Nanobody variants against an Actinomycetota ferredoxin

Target, ferredoxin from Actinomycetota: MEFKRVARSGQVPEGIVRRFFAGDHEFAVARLNGKAYACSNYCTHLDCLLSSGKLVDDGIGCSCHGSAFDLETGEPICPPATEPIKTYPVEERDGEIFVGVDPDDEPSGPRRRRLKKGVS

Starting nanobody, numbered sequentially along the chain: QVQLVESGGGLVQPGGSLRLSCAASGFTFSNYDINWVRQPPGKGLEWVSGISVKDGFGTYVDSVEGRFTIIRDNDKKMVYLQMTSLKTEDTAVYYCAKWWEPGRGGEYDHEGQGTQVTVSS

A model of the two together, with the target as the first chain:
């Protein structure tokens, strides 16, 4: 497990979810009831950005079709999504948010590739 | 047709400033996060900065944070990159894109030719 500095604490205010890139990784980072959470930024329904949505109760809501996911476990709590999102351990210390990634895991990303790729 | 046209590059001395512009057309600009990416000589693309469609929040790669500022103007369909305290390692072709996927080689979309920034004595 490797912890990466992803954000300053003030960049994720209470009740807000925001998108961060760190190295090869992309995260949705949210603050709910004072605690910071990190998860994949892609809804498992159709890859909508979770950072474009809102927090709902104990979950993160997708703006496209109303799916929602538990911030602690990643399990869907509202349809149409049926598959969990990946969640990551968070350490918040000294005004910084760190997200733990297993170096053996692939970075999260959309389940479907975009039409155009920058490498060609 | 989707178009992203970059401008504002040039030759500047270390410590100098430039403001890059990205003019967008052919898509609903207010639906997309916009990113600046750059390609240094002989290297692959690297993400520089992004700006959220939701609230205009800007994020930056660590090496430019505090020196670069990303700004969006939805009415004019423009994104800017205000660059200050430029260093020789900032030399690159700069592109704007409405999509970026991090990883080896990066995955993104862009339609423009980019704008060259050269930082040299």
């Amino acid at each position: 497990m490797e912890f990466k500095r992803v954000a300053r604490s003030g960049q994720v205010p209470e009740g807000i979810v925001r998108r961060f890139f760190a190295g090869d990784h992309e995260f949705a980072v949210a603050r709910l009831n004072g605690k910071a959470y990190a998860c994949s930024n892609y809804c498992t329904h159709l890859d909508c950005l979770l950072s474009s949505g809102k927090l709902v109760d104990d979950g993160i809501g997708c703006s496209c079709h109303g799916s929602a996911f538990d911030l602690e476990t990643g399990e869907p709590i509202c349809p149409p999504a049926t598959e969990p999102i990946k969640t990551y351990p968070v350490e918040e210390r000294d005004g910084e948010i760190f997200v733990g990634v297993d170096p053996d895991d692939e970075p999260s990303g959309p389940r479907r590739r975009r039409l155009k790729k920058g490498v060609s | 047709q989707v178009q992203l046209v970059e401008s504002g590059g040039g030759l500047v001395q270390p410590g100098g400033s430039l403001r890059l512009s990205c003019a967008a057309s052919g898509f609903t600009f207010s639906n997309y996060d916009i990113n600046w990416v750059r390609q240094p000589p002989g290297k692959g693309l690297e993400w520089v900065s992004g700006i959220s469609v939701k609230d205009g929040f800007g994020t930056y790669v660590d090496s430019v944070e505090g020196r670069f500022t990303i700004i969006r103007d939805n009415d004019k369909k423009m994104v800017y990159l205000q660059m200050t305290s430029l260093k020789t390692e900032d030399t690159a072709v700069y592109y704007c894109a409405k999509w970026w996927e991090p990883g080896r080689g990066g995955e993104y979309d862009h339609e423009g030719q980019g704008t060259q920034v050269t930082v040299s004595s």

Every structure here is a prediction, and every verdict on binding is computed from those structures rather than measured.

1. P102N changes a proline in the binder's CDR3 loop that rests against target F21 and D24. Once it is made, the binder is predicted to grip far more loosely than the starting design, which remains the template. The variant has no reliable placement on the target. Asparagine probably gives up both the ring's packing surface and its restraint on the loop.

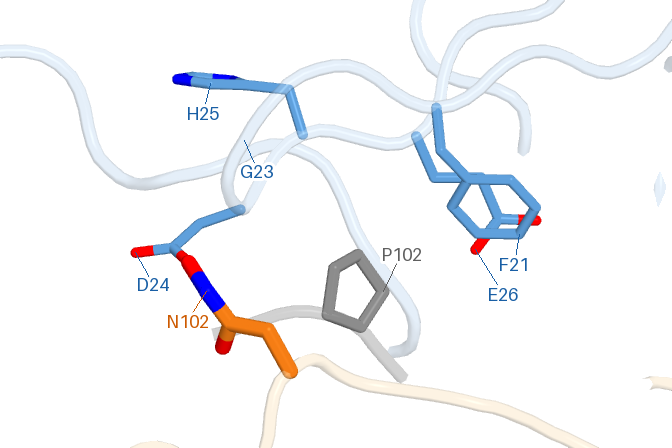
Binder P102N near target F21, D24, H25 and E26, with the old side chain gray, the new one orange and target residues blue. Here and below, any dashes link polar atoms that lie close in one sampled model; the description keeps to bonds found in a majority of the models.

2. K54G removes a binder lysine that hydrogen-bonds to the backbone of target V17, S51 and G53 and lies against target S52. Predicted affinity decreases sharply relative to the template, and no dependable complex emerges. A lysine's ammonium group can engage several carbonyl oxygens at once, so glycine likely leaves an anchoring site empty.

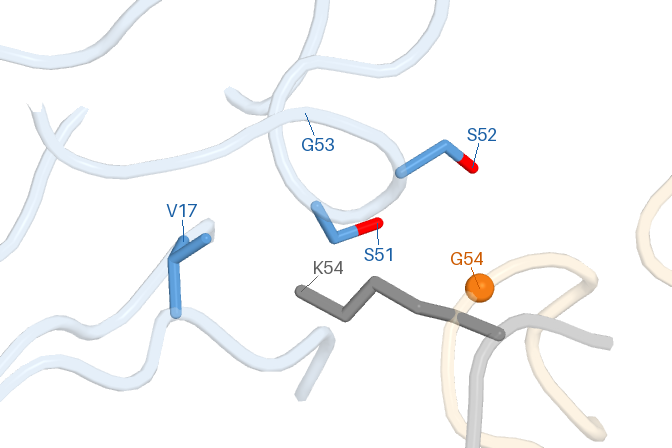
Binder K54G with target V17, S51, S52 and G53.

3. E101G replaces a binder glutamate that touches target P110. Computed affinity after the mutation stands far below that of the template, and the binder's position becomes uncertain. Glycine may loosen CDR3, and it also removes a negative charge near the target's arginine-rich tail.

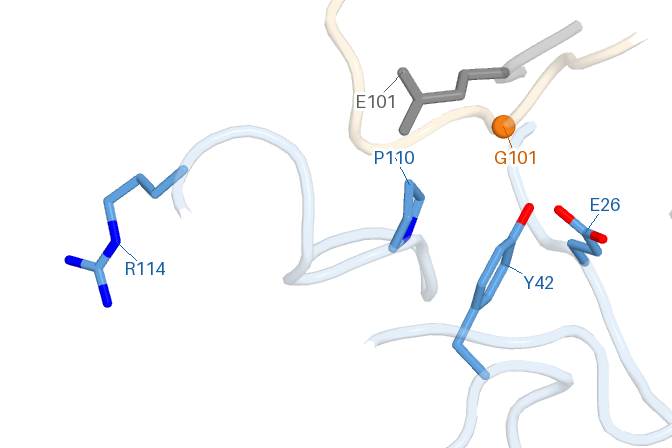
Binder E101G with target E26, Y42, P110 and R114.

4. G105L adds a side chain at a binder glycine that has no lasting contact with the target. In the prediction, the change seems to hurt badly. No trustworthy arrangement is found, and lost contacts at this position cannot explain that. The loop may need a backbone conformation that glycine adopts more easily than other residues.

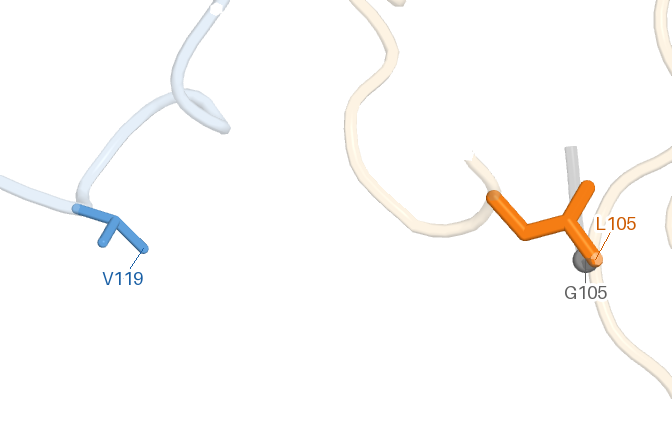
Binder G105L with target V119.

5. P102S puts a small polar residue in place of the binder proline lying against target F21 and D24. For this variant, predicted affinity falls steeply relative to the template, with no well-defined binding mode. Serine fares like asparagine, which suggests that the shared loss of the ring matters more than the size of the replacement.

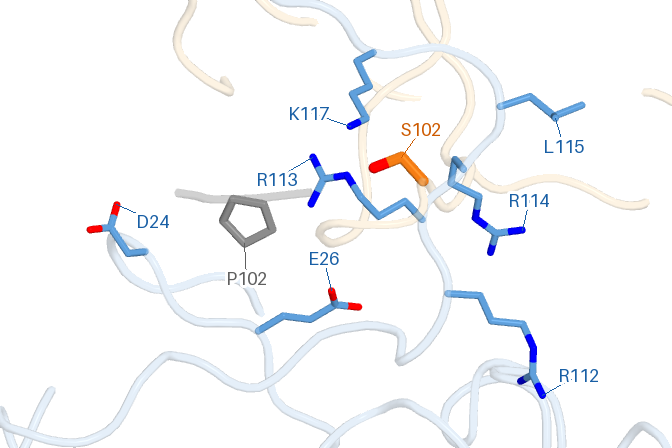
Binder P102S with target D24, E26, R113 and R114.

6. G105P places a rigid ring at binder G105, which has no regular partner on the target. The mutation is predicted to hinder binding severely, and the binder cannot be placed with confidence. Proline and leucine both restrict the backbone more than glycine, consistent with a need for conformational freedom here.

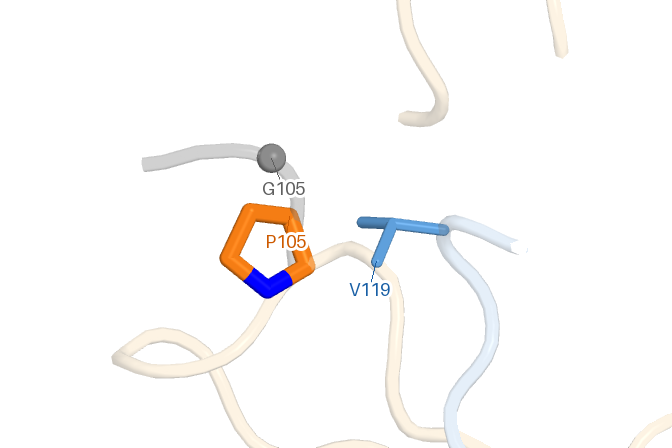
Binder G105P with target V119.

7. G103Y puts an aromatic ring on a binder glycine that only grazes target D24. With it, the binder is expected to hold the target much more loosely than the template does. The modelled complex is too uncertain to assign new contacts. Tyrosine may crowd the surface or distort the turn next to binder P102.

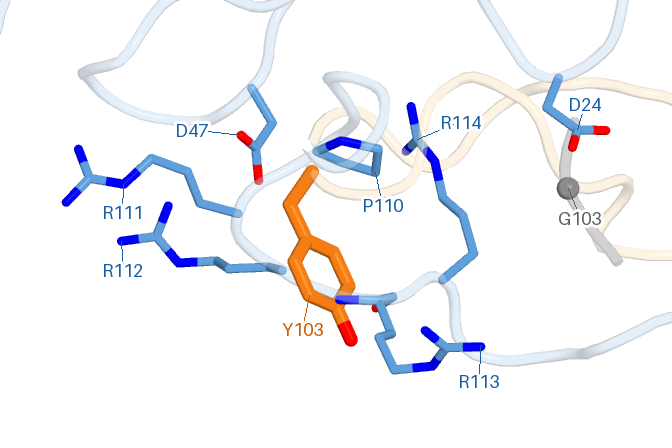
Binder G103Y with target D24, D47 and P110 through R114.

8. F57Q replaces a binder phenylalanine nestled against target Q11, R18 and F20. Computed affinity is greatly decreased relative to the template, and no convincing pose remains. A flat ring can lie against both another aromatic ring and an arginine, a fit that flexible, polar glutamine probably cannot reproduce.

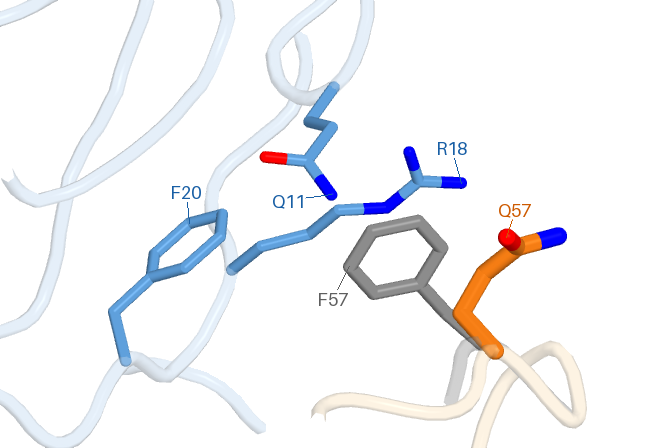
Binder F57Q with target Q11, R18 and F20.

9. G106E adds an acid at a binder glycine with no persistent target contact. Predicted affinity after G106E stands above that of the template, and the variant becomes the new template. The glutamate finds no steady partner either, while binder W99 loses its contact with target Y42. These contacts do not explain the gain, though added negative charge may suit the target's basic tail at a distance.

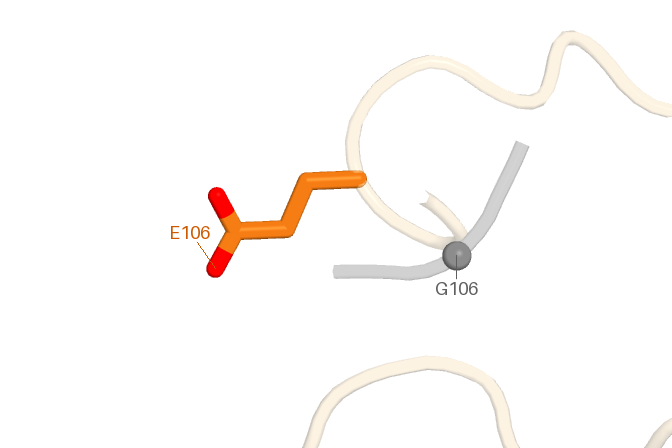
Binder G106E, with no target residue close enough to draw.

10. D33I swaps the binder aspartate that forms a salt bridge with target R19 for a branched hydrophobic residue. The change seems to hurt predicted binding greatly, leaving the binder without a settled position. Isoleucine cannot pair with the arginine and may leave its charge uncompensated in the interface.

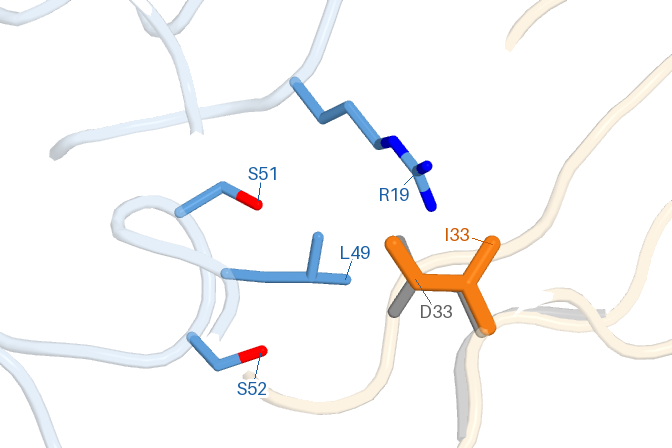
Binder D33I with target R19, L49, S51 and S52.

11. R104Y replaces a binder arginine that lies against target R113 despite their like charges. For this variant, modelled affinity falls far below the template's. The tyrosine contacts target R113 and K117, but the binder shifts and its W99 loses contact with target R114. Any relief of charge repulsion is apparently outweighed by the disturbance to the surrounding fit.

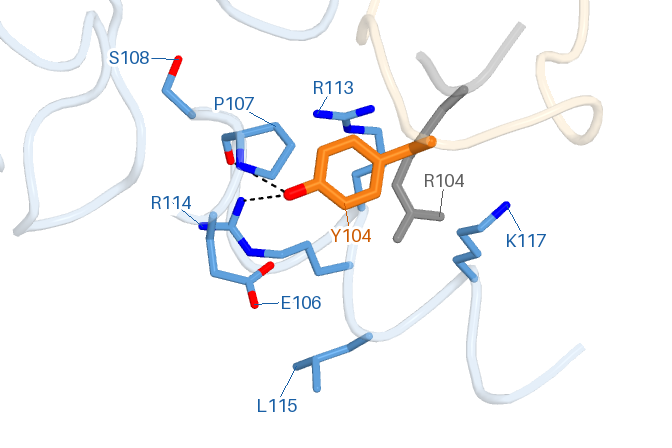
Binder R104Y with target E106, R113, R114 and K117.

12. V53S changes a binder valine that just brushes target S52. The mutation is predicted to help binding and joins G106E in the template. Serine touches the same residue just as lightly, so the contacts offer no clear cause. A small polar side chain may sit more comfortably at this polar spot beside binder K54.

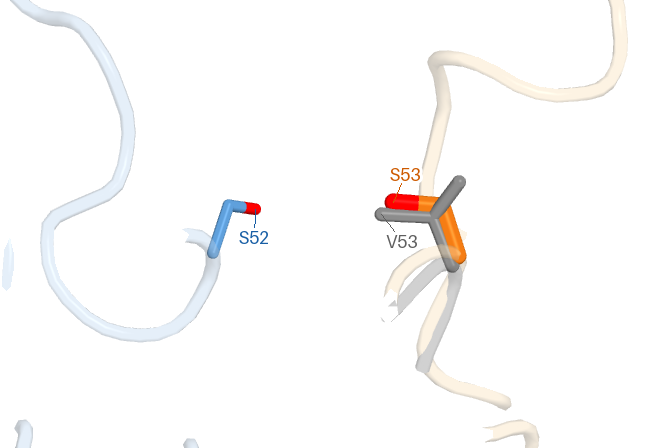
Binder V53S with target S52.

13. W99D exchanges a binder tryptophan, which in the current template leans on target R114, for a short acid. Once it is made, the predicted grip is far looser than the template's. The aspartate keeps no stable target contact, and the binder adopts a different pose. The arginine seems to favor a broad aromatic face here, which an opposite charge alone does not replace.

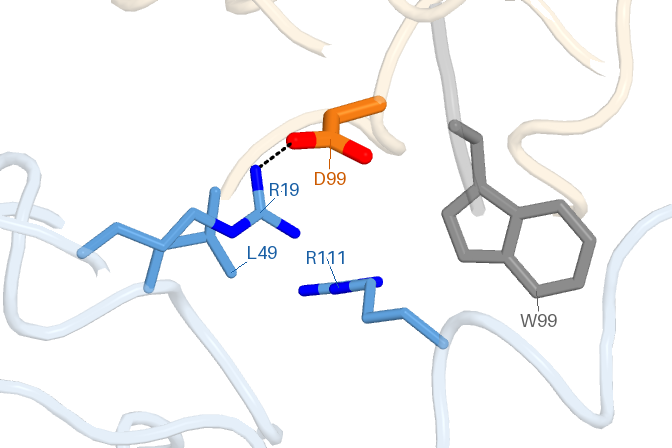
Binder W99D with target R19, L49 and R111.

14. D33S puts a neutral polar residue in place of the binder aspartate paired with target R19. Predicted affinity decreases heavily relative to the template, and the complex is poorly defined. With serine and isoleucine both faring badly, the likely requirement is the negative charge itself.

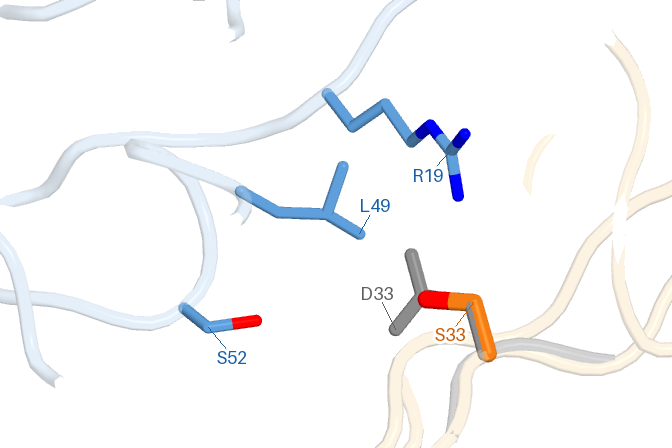
Binder D33S with target R19, L49 and S52.

15. E107R reverses the charge of a binder glutamate that has no consistent target contact. Computed affinity afterward stands below that of the template. The arginine gains no regular partner, and binder P102 loses the contacts it makes in the template with target H25 and E26. Positive charge may be unwelcome near the basic tail, or it may subtly reshape CDR3.

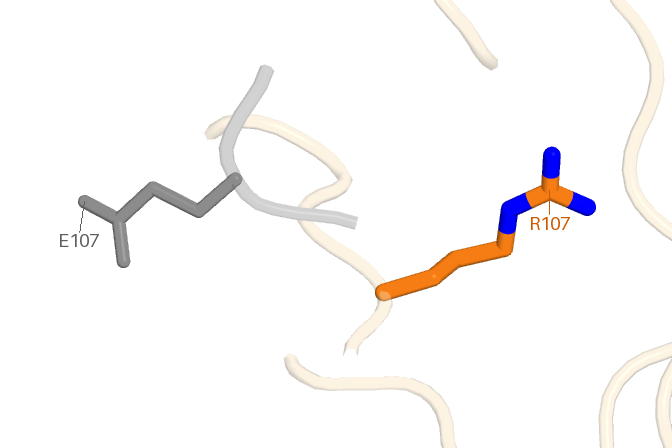
Binder E107R, with no target residue close enough to draw.

16. P102N is now made in a template whose proline rests on target F21, D24, H25 and E26. The change seems to hurt badly in the prediction, and no reliable pose is found. As in trial 1, the ring's shape and stiffness are the probable loss, and G106E+V53S does not make up for it.

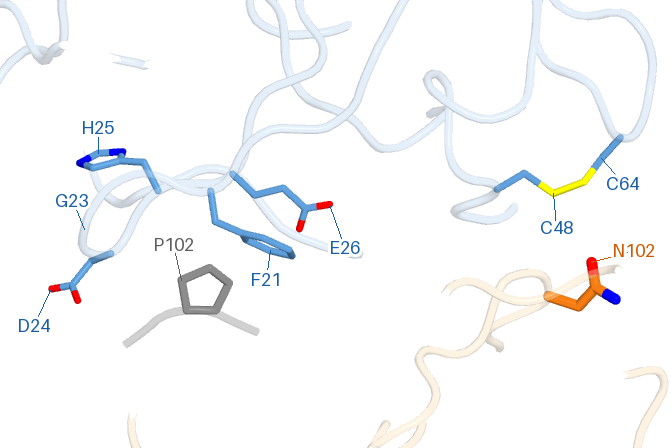
Binder P102N with target F21, D24, H25 and E26.

17. I34M changes a binder isoleucine that makes no sustained contact with the target. For this variant, predicted affinity rises relative to the template, and the mutation is kept. Methionine makes no such contact either, so the contacts leave the gain unexplained. This position usually faces the nanobody core, where repacking could adjust the neighboring binder D33.

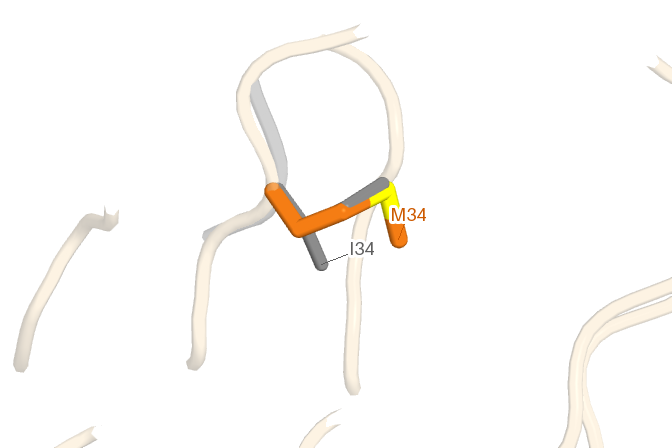
Binder I34M, with no target residue close enough to draw.

The best design overall is I34M+V53S+G106E. Its modelled interface is confident, and it is predicted to bind far better than the start.

Final sequence: QVQLVESGGGLVQPGGSLRLSCAASGFTFSNYDMNWVRQPPGKGLEWVSGISSKDGFGTYVDSVEGRFTIIRDNDKKMVYLQMTSLKTEDTAVYYCAKWWEPGRGEEYDHEGQGTQVTVSS

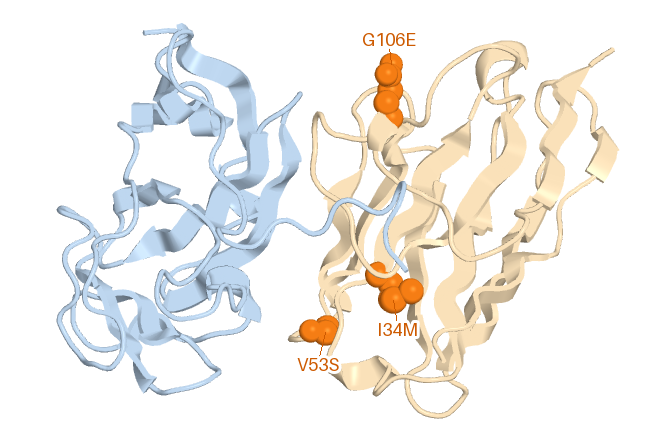
The whole final complex, with the target pale blue, the binder pale orange and the side chains that differ from the start as orange spheres.

Against this target, the predictions favor a binder that meets arginines with acids. Binder D33 pairs with target R19, and neither neutral replacement is tolerated. Binder D55, D62 and E65 pair with target strand residues R18, R5 and R8, respectively, although no trial tests them. In the final model, binder E101 rests on target P110 and forms a salt bridge with target R113. Two positive residues are also favored: binder K54, which reaches the backbone of target V17, S51 and G53, and binder R104, which in the final model pairs with the target's E106.

For packing, the predictions favor rings. Binder F57 lies against target Q11, R18 and F20, binder W99 against target R114, and binder P102 across target F21 and D24 through E26. Polar replacements at all three positions sharply lower predicted affinity. Binder W47 and W100 on target F21, and binder T59 on target F20, complete this surface but are untested.

The predicted gains come from positions with little or no direct contact: methionine at binder position 34, serine at 53 and glutamate at 106. Such positions are not all free to change, however. The predictions favor keeping binder G103 and G105, where the bulky or rigid residues tried fare very poorly, and avoiding arginine at binder E107, whose backbone hydrogen-bonds to that of target K116 in the final model.